User: The target is the bacterial peptide methionine sulfoxide reductase MsrA.

Target sequence: MWKVCGSSSIKYKSKSFFRLLSLILLWATAFCPQAQSGQANVAYFAGGCFWCTEAVFQQAPGVTSVVSGYMQKAETVQVTFDPAKTSYDKLLNLFWRAHDPTEVDAQGPDTGKQYRSAVFFVDEQQHVAAEKSKAQAQKSYSKPIATEITRAGSFRPAPENHQNFCRKNPNNPYVRQIIEPKLKKLGLKKP

Starting nanobody, numbered sequentially along the chain: EVKLVESGGGLVQPGGSLRLSCAASGSTVILYSTGWYRQTPGKQRDLVADIRIKGFTKYGDSVKGRFTISRDNTKNTVYLQMNSLKPEDTAVYYCYGGRGRRTRYWGQGTQVTVSS

In silico complex, binder last:
Amino acid sequence: MWKVCGSSSIKYKSKSFFRLLSLILLWATAFCPQAQSGQANVAYFAGGCFWCTEAVFQQAPGVTSVVSGYMQKAETVQVTFDPAKTSYDKLLNLFWRAHDPTEVDAQGPDTGKQYRSAVFFVDEQQHVAAEKSKAQAQKSYSKPIATEITRAGSFRPAPENHQNFCRKNPNNPYVRQIIEPKLKKLGLKKP
Amino acid sequence: EVKLVESGGGLVQPGGSLRLSCAASGSTVILYSTGWYRQTPGKQRDLVADIRIKGFTKYGDSVKGRFTISRDNTKNTVYLQMNSLKPEDTAVYYCYGGRGRRTRYWGQGTQVTVSS
């Protein structure tokens, strides 16, 4: 985050009110209102087992961090991204391709509410984008997309043994038989 | 085609132990679960133990605490360690692999007999 509150105060200049009115108007527009970069670079996705969702988003262009954890009892990834290199809309497009969003409380071999499809938005811009993206993605599915779109709550990181799971566990059958084929279909590398 | 080959059955005295093995070979059909059922004559197969592809395990009530299912991820082999065996554990033990409710592959079975 870069911020320069670039407006110096007007204390130094003196008393030429009539000549400086046009200059003062130019100066009055110079203060820095551009401080709206908050949490817009963080996204939360639940697309089944977070070992898989982590592996996918770790290879997405412009993503700088992926943390596996839990939100509202769903296995969820926290995705931090560089808005100069990607966008929330591009991450949403990857999200739909990375799992079957028509499954209810399940994903592939994994059954239970913790494996449900969800997008947890952090602000209204993400909310609108997620709803629009869902409607567009629905055109590729004959079944209704079951993805929950709701406001983000508390994110709780999973223990370290769940972080970077594919890299740490290359011989795990879930990695070899579920995750690696998905990465291949997405045109992504083995972890 | 997936082939499941059991081994390790036999005759053992009450209180003894056996270790069953189930080796999977053949085509690369993805199995969401593997495990063991057992059958006595005239009865339906009962769940003994199941291990999911993620590693979660489930046991039949009569074997909890005595039997342990495990997997060797590098050998495509599932093991059933059976301790504290009782005469009522006498059955044919079938290895299975499943992809859901409707798709299951079965081994030919191995006899386990527990008698004094």

Reply: All structures and binding outcomes here are computed predictions, not laboratory measurements.

User: Is p.Tyr32Phe + p.Arg52Asn + p.Phe56Leu a neutral change to the binder?

Reply: No, it is predicted to be highly detrimental. In the starting design, our reference, CDR1 residue Tyr32 rests against target Gly108 and Pro109. In CDR2, Arg52 hydrogen-bonds to the Pro109 backbone and Phe56 grazes target Tyr115. The variant cannot be placed reliably. Asparagine may be too short for that bond, but the mutations cannot be judged separately.

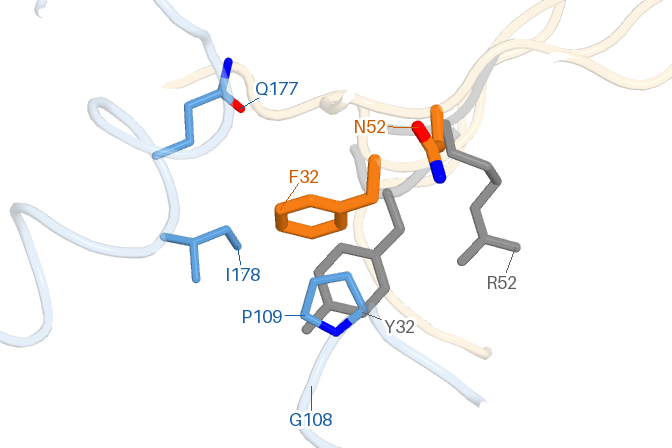
Binder p.Tyr32Phe + p.Arg52Asn, overlaid on the reference pose near target Gly108 and Pro109, with old side chains gray, new ones orange and target residues blue. Throughout, dashed lines are the polar contacts of just the one model drawn; the text counts only contacts that most of the models share.

User: With p.Ile53Arg + p.Lys54Ala, would the binder hold on more firmly?

Reply: No, far less firmly, by prediction. In the reference, CDR2 residue Ile53 nestles among target Pro109, Pro173, Tyr174, Gln177 and Ile178. Binder Lys54 lies along target Cys49, Trp51 and Tyr174 and hydrogen-bonds to Tyr115. No dependable pose emerges, plausibly because arginine brings charge into a largely nonpolar patch while alanine gives up lysine's reach.

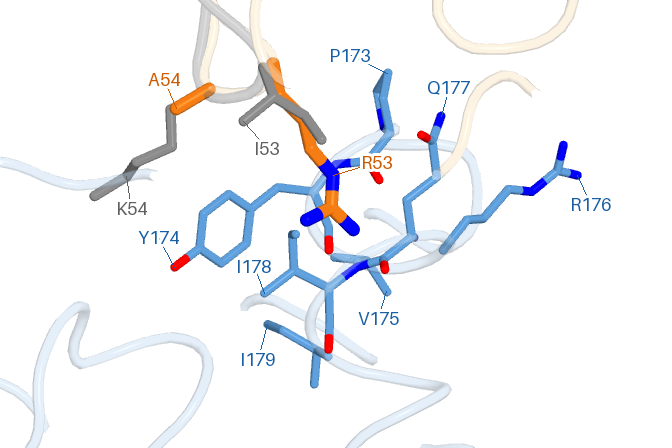
Binder p.Ile53Arg + p.Lys54Ala, overlaid on the reference pose near target Pro173, Tyr174 and Ile178.

User: Which binds more tightly, p.Arg52Leu + p.Ile53Tyr or the reference?

Reply: The reference, by a wide predicted margin. Leucine's side chain cannot reproduce binder Arg52's hydrogen bond to target Pro109, and tyrosine may be too bulky for the space Ile53 fills. The variant's placement is uncertain, so both explanations are inferences.

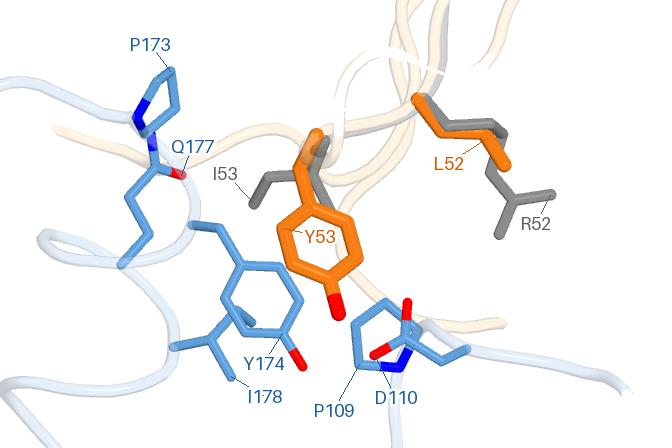
Binder p.Ile53Tyr + p.Arg52Leu, overlaid on the reference pose near target Pro109, Tyr174 and Ile178.

User: After p.Leu31Ile + p.Arg52His, how well does it bind?

Reply: Probably less well than before, and the model settles on no pose. Binder Leu31, in CDR1, only brushes target Gln177 in the reference. The likelier cost is at position 52, where histidine is shorter than arginine and may miss the target's Pro109 backbone.

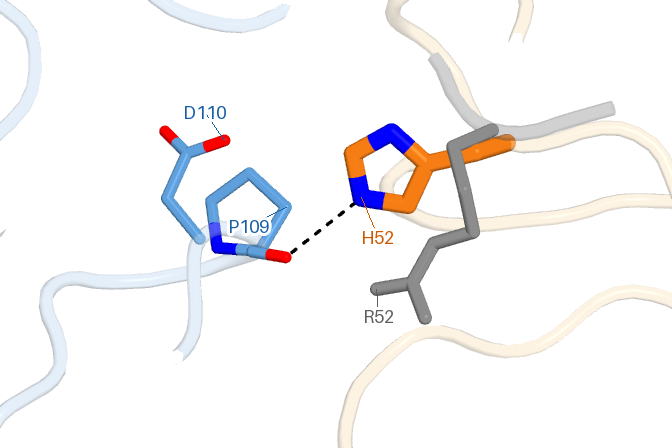
Binder p.Arg52His near target Pro109 and Asp110.

User: Does p.Val29Arg + p.Lys54Arg + p.Phe56Tyr leave binding unchanged?

Reply: No, it is predicted to be beneficial, and this design becomes the reference. Binder Arg54 keeps lysine's contacts with target Cys49, Trp51, Tyr174 and Tyr115 and adds a salt bridge to Glu75. Its broad guanidinium group can plausibly serve Glu75 and Tyr115 at once. Binder position 29 still makes no lasting contact and 56 still grazes Tyr115, so Arg54 is the likeliest contributor, though it is not isolated.

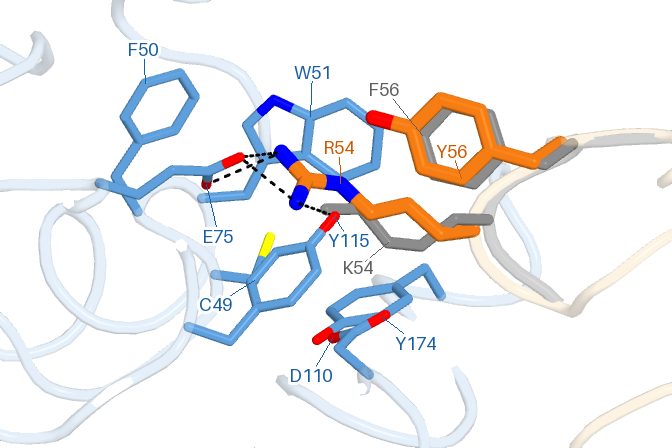
Binder p.Lys54Arg + p.Phe56Tyr near target Trp51, Glu75 and Tyr115.

User: Would p.Ile53Leu + p.Arg54Lys give a firmer hold?

Reply: No, a much weaker one is predicted. Binder Leu53 retains target Tyr174 and Ile178 but loses Pro109, Pro173 and Gln177, suggesting that isoleucine's branching matters as well as its hydrophobicity. Binder Lys54 still pairs with target Glu75 but touches Tyr115 without a hydrogen bond. Binder Tyr32 also slips off target Gly108.

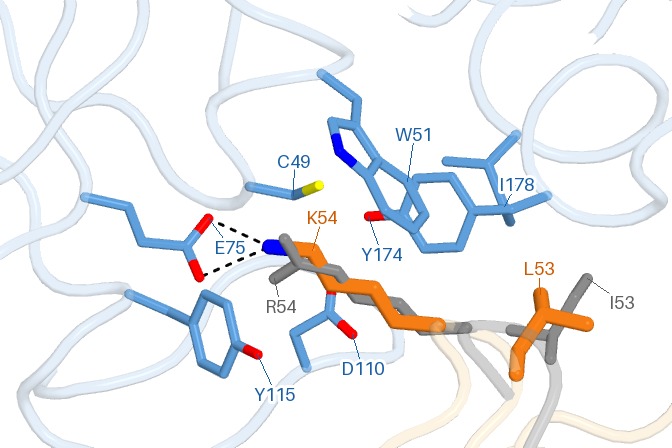
Binder p.Arg54Lys + p.Ile53Leu near target Glu75, Tyr115, Tyr174 and Ile178.

User: Compare p.Ile30Tyr + p.Arg54Glu + p.Tyr56Val with the reference: which is tighter?

Reply: The reference is predicted to be far tighter, and the variant has no trustworthy pose. Glutamate at binder position 54 would face target Glu75, presumably turning attraction into repulsion. Replacing binder Ile30, which leans on target Gln177, with a large ring may add to the cost, as may shrinking Tyr56.

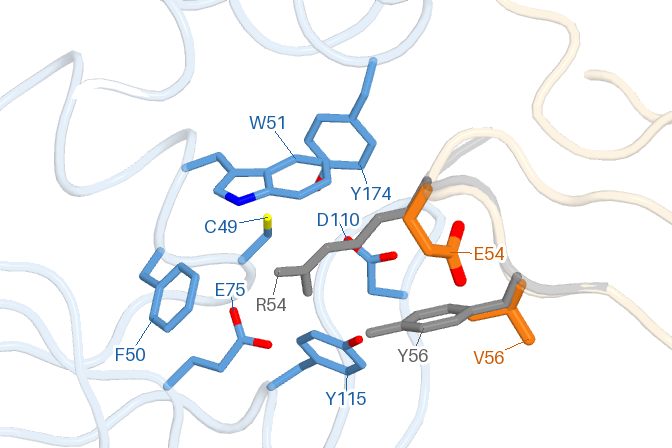
Binder p.Arg54Glu + p.Tyr56Val, overlaid on the reference pose near target Glu75 and Tyr115.

User: How does the binder fare after p.Leu31Tyr + p.Arg54Met?

Reply: Probably much worse. Binder Met54 still lies along target Cys49, Trp51 and Tyr174, but the Glu75 salt bridge and Tyr115 hydrogen bond vanish, suggesting that nonpolar reach is not enough. Binder Tyr31 finds no steady partner, and Tyr32 trades target Gly108 for Ile178. New contacts from CDR3 residue Arg101 to target Glu103 and Thr111 do not compensate.

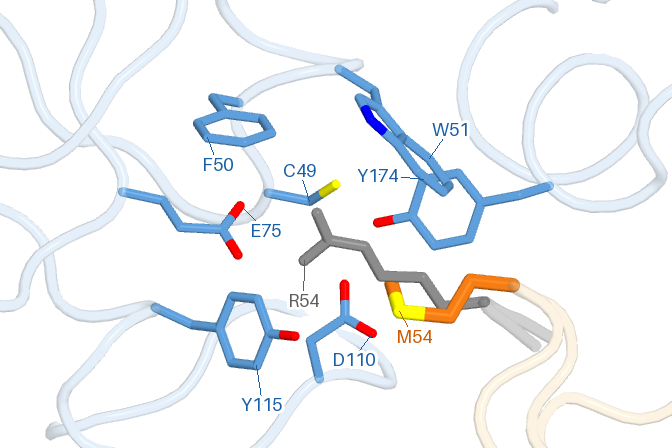
Binder p.Arg54Met near target Trp51, Glu75 and Tyr115.

User: Is p.Tyr32Leu + p.Arg54Phe neutral for binding?

Reply: No, the predicted loss is large, with no clear docking position. Phenylalanine at binder position 54 might suit the target's aromatic Trp51 and Tyr174, but it cannot supply arginine's bonds to Glu75 and Tyr115. Leucine at 32 also removes the flat ring covering target Gly108 and Pro109.

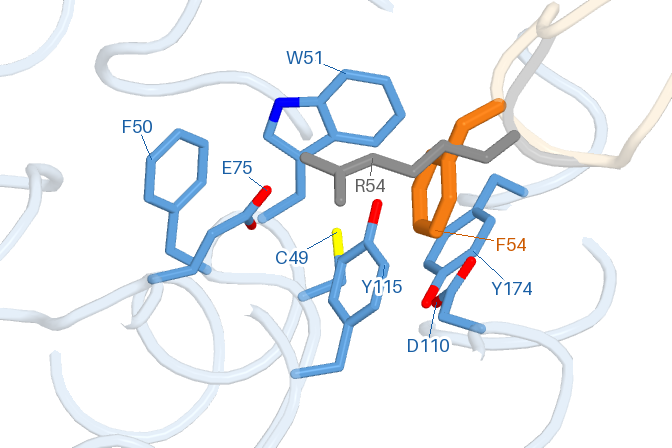
Binder p.Arg54Phe, overlaid on the reference pose near target Trp51, Glu75 and Tyr174.

User: With p.Leu31Phe + p.Arg52Asn, would it grip more firmly?

Reply: No, less firmly, the model suggests. Neither new residue keeps steady contact, so the binder loses both its light touch on target Gln177 from position 31 and its hydrogen bond to Pro109 from 52. Binder Tyr32 again exchanges target Gly108 for Ile178, hinting at a shifted seating.

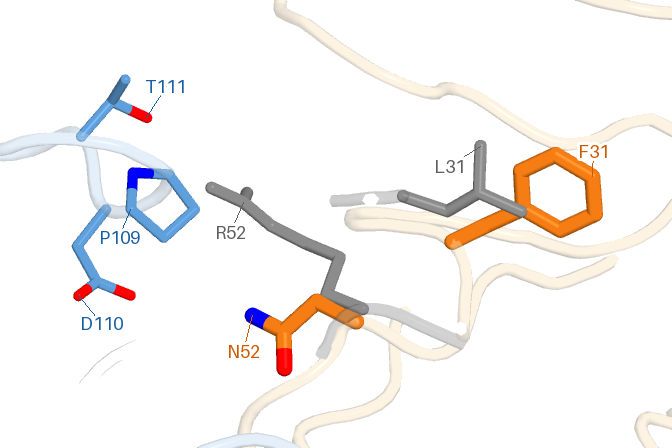
Binder p.Arg52Asn + p.Leu31Phe near target Pro109, Asp110 and Thr111.

User: Between p.Tyr32Phe + p.Arg52Ser and the reference, which binds better?

Reply: The reference is expected to bind far better, and the variant's pose is unresolved. Serine is probably too short to reach the target's Pro109 backbone as binder Arg52 does. Phenylalanine at 32 keeps the ring and drops the hydroxyl, with an effect that cannot be separated here.

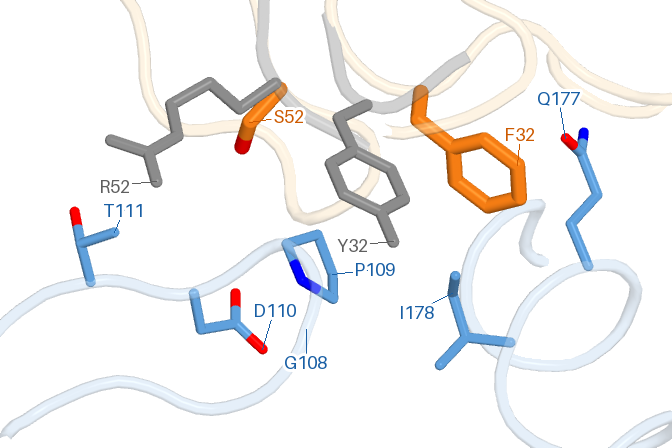
Binder p.Tyr32Phe + p.Arg52Ser, overlaid on the reference pose near target Gly108, Pro109 and Thr111.

User: What is binding like after p.Tyr32Arg + p.Ile53Asn + p.Arg54Thr?

Reply: Probably far weaker, with no credible pose. The binder gives up its ring over target Gly108 and Pro109, its nonpolar fit beside Tyr174 and Ile178, and its long reach to Glu75. Any of these losses could matter.

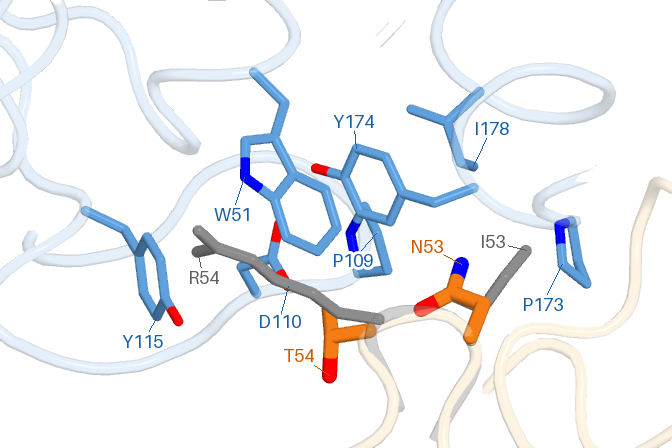
Binder p.Arg54Thr + p.Ile53Asn, overlaid on the reference pose near target Trp51, Tyr115 and Tyr174.

User: Is binding indifferent to p.Tyr32Phe + p.Ile53Val + p.Arg102Gly?

Reply: No, it is predicted to suffer greatly, and the model cannot place the binder with confidence. Valine keeps Ile53's branching but may underfill the space between target Pro109 and Ile178. Binder Arg102 has no steady target contact, though glycine could loosen CDR3, and the hydroxyl lost at 32 may also count.

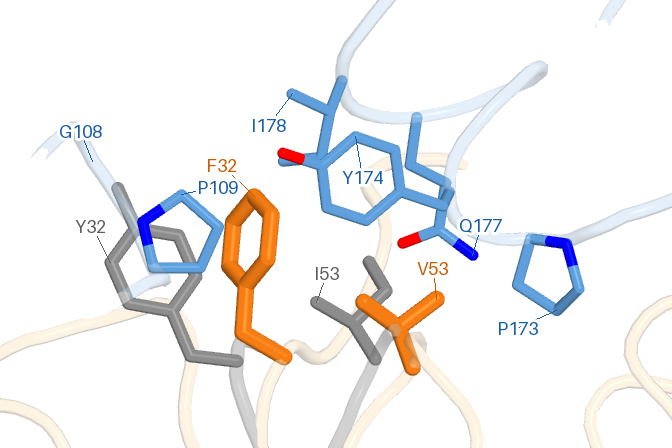
Binder p.Ile53Val + p.Tyr32Phe, overlaid on the reference pose near target Pro109, Tyr174 and Ile178.

User: Would the binder hold more firmly with p.Tyr32Trp + p.Tyr56Leu?

Reply: Yes, more firmly by prediction, so this becomes the reference. Binder Trp32 covers the same target Gly108 and Pro109, where its broader ring may fit more fully, while Leu56 only skims Tyr115, as tyrosine does. Nearby, binder Arg29 now meets target Gln177, and Ile30 swaps its packing against Gln177 for a backbone hydrogen bond to it and contact with Pro173. Tryptophan may reseat CDR1, but neither mutation is tested alone.

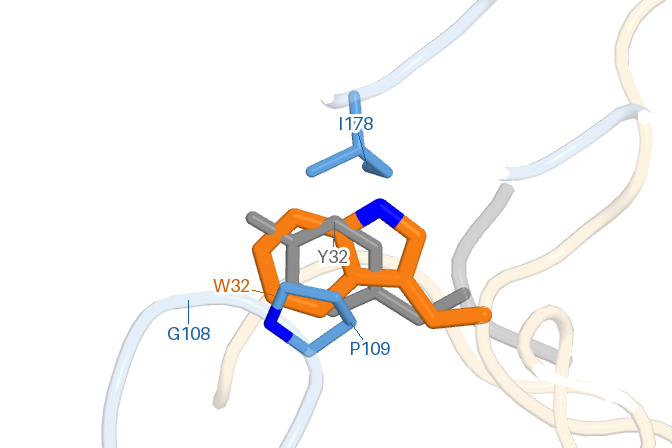
Binder p.Tyr32Trp near target Gly108, Pro109 and Ile178.

User: Which is tighter, p.Ile30His + p.Arg54Val + p.Leu56Ile or the reference?

Reply: The reference, by a large predicted margin, and the variant finds no reliable pose. Valine at binder position 54 has neither the length nor the polar end to engage target Glu75 and Tyr115. Histidine may also disturb binder Ile30's fit against target Pro173, while position 56 has little contact to lose.

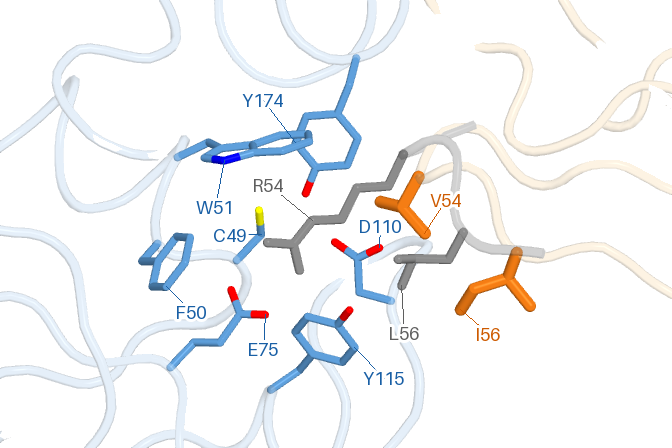
Binder p.Arg54Val + p.Leu56Ile, overlaid on the reference pose near target Trp51, Glu75 and Tyr115.

User: How well does it bind after p.Arg52Tyr + p.Arg101Lys?

Reply: Probably much less well. In the current reference, binder Arg52 only brushes target Pro109 and Thr111, and Arg101 forms a salt bridge with Glu103. Neither replacement holds a steady contact, although lysine keeps the charge. Binder Ile30 also loses target Pro173 and its hydrogen bond to Gln177, while framework Arg71 meets Pro173, suggesting that the whole binder shifts.

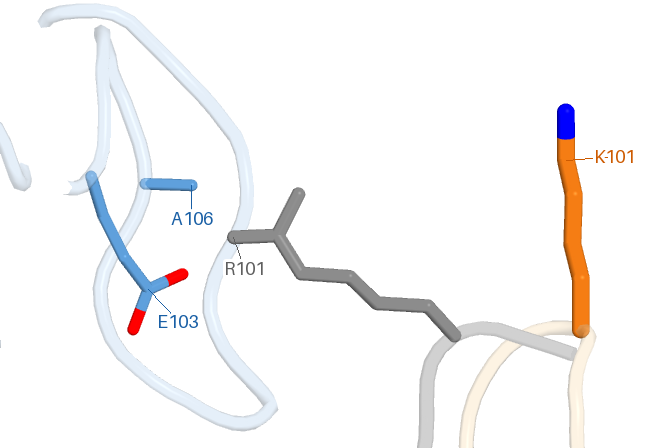
Binder p.Arg101Lys near target Glu103 and Ala106.

User: Is p.Thr28Ser + p.Ile53Trp + p.Arg54His a neutral change?

Reply: No, it is predicted to be very damaging, leaving the pose undetermined. Tryptophan probably crowds binder Ile53's site, and histidine is shorter than Arg54 and mostly uncharged, a poor partner for target Glu75. Binder Thr28 only grazes target Gln177, so its replacement seems less important.

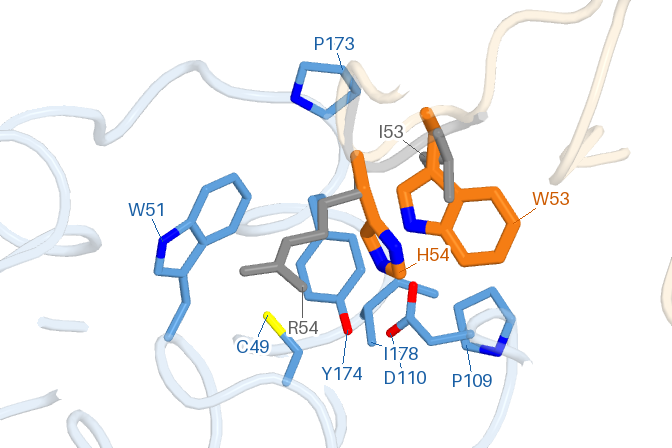
Binder p.Arg54His + p.Ile53Trp, overlaid on the reference pose near target Trp51, Pro109 and Tyr174.

User: With p.Arg29Lys + p.Trp32Phe, would the hold be firmer?

Reply: No, it is predicted to be weaker. Binder Lys29 keeps arginine's contact with target Gln177. Phe32 retains target Pro109 but leaves Gly108 for Ile178, and binder Ile30 and Ile53 both lose target Pro173. Binder Arg101 gains target Thr111, yet the smaller ring at 32 appears to support the surrounding contacts less well.

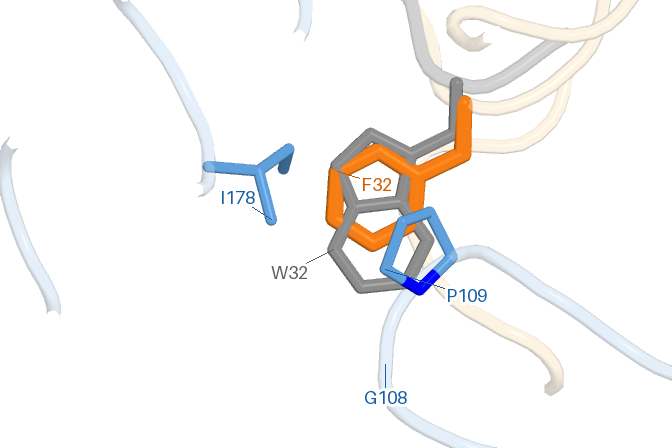
Binder p.Trp32Phe near target Gly108, Pro109 and Ile178.

User: Which design is best overall, and what does this target want?

Reply: The best carries p.Val29Arg + p.Tyr32Trp + p.Lys54Arg + p.Phe56Leu relative to the start. It is predicted to bind far better, with a confidently modelled interface.

Final sequence: EVKLVESGGGLVQPGGSLRLSCAASGSTRILWSTGWYRQTPGKQRDLVADIRIRGLTKYGDSVKGRFTISRDNTKNTVYLQMNSLKPEDTAVYYCYGGRGRRTRYWGQGTQVTVSS

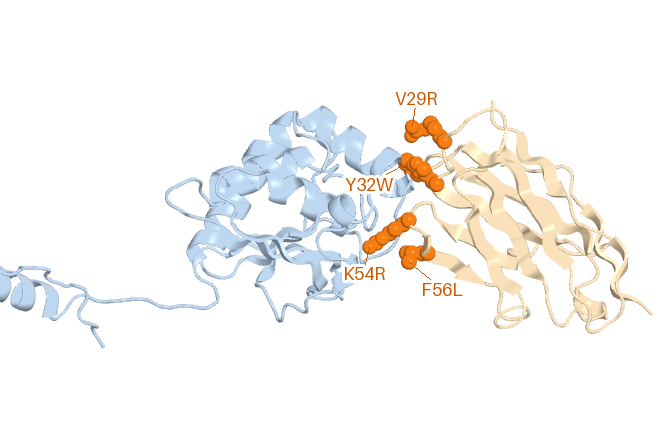
The final complex, with the target pale blue, the binder pale orange and side chains that differ from the start as orange spheres.

The predictions favor an interface centered on binder positions 53 and 54. Isoleucine suits 53, fitting among target Pro109, Pro173, Tyr174, Gln177 and Ile178. Arginine suits 54, lying along target Cys49, Trp51 and Tyr174 while bonding to Glu75 and Tyr115.

In CDR1, they favor a broad ring at 32, tryptophan here, over target Gly108 and Pro109, with binder Arg29 and Ile30 engaging the helix bearing Pro173 and Gln177. Framework Asn73 also touches target Pro173, and binder Arg101 pairs with target Glu103. Position 56 is peripheral and accommodates a ring or leucine.

They disfavor reshaping binder Ile53, even to leucine or valine, putting short, uncharged or acidic residues at 54, and replacing Arg52 despite its light final contact. Because every design combines mutations, these preferences remain inferences about the individual positions.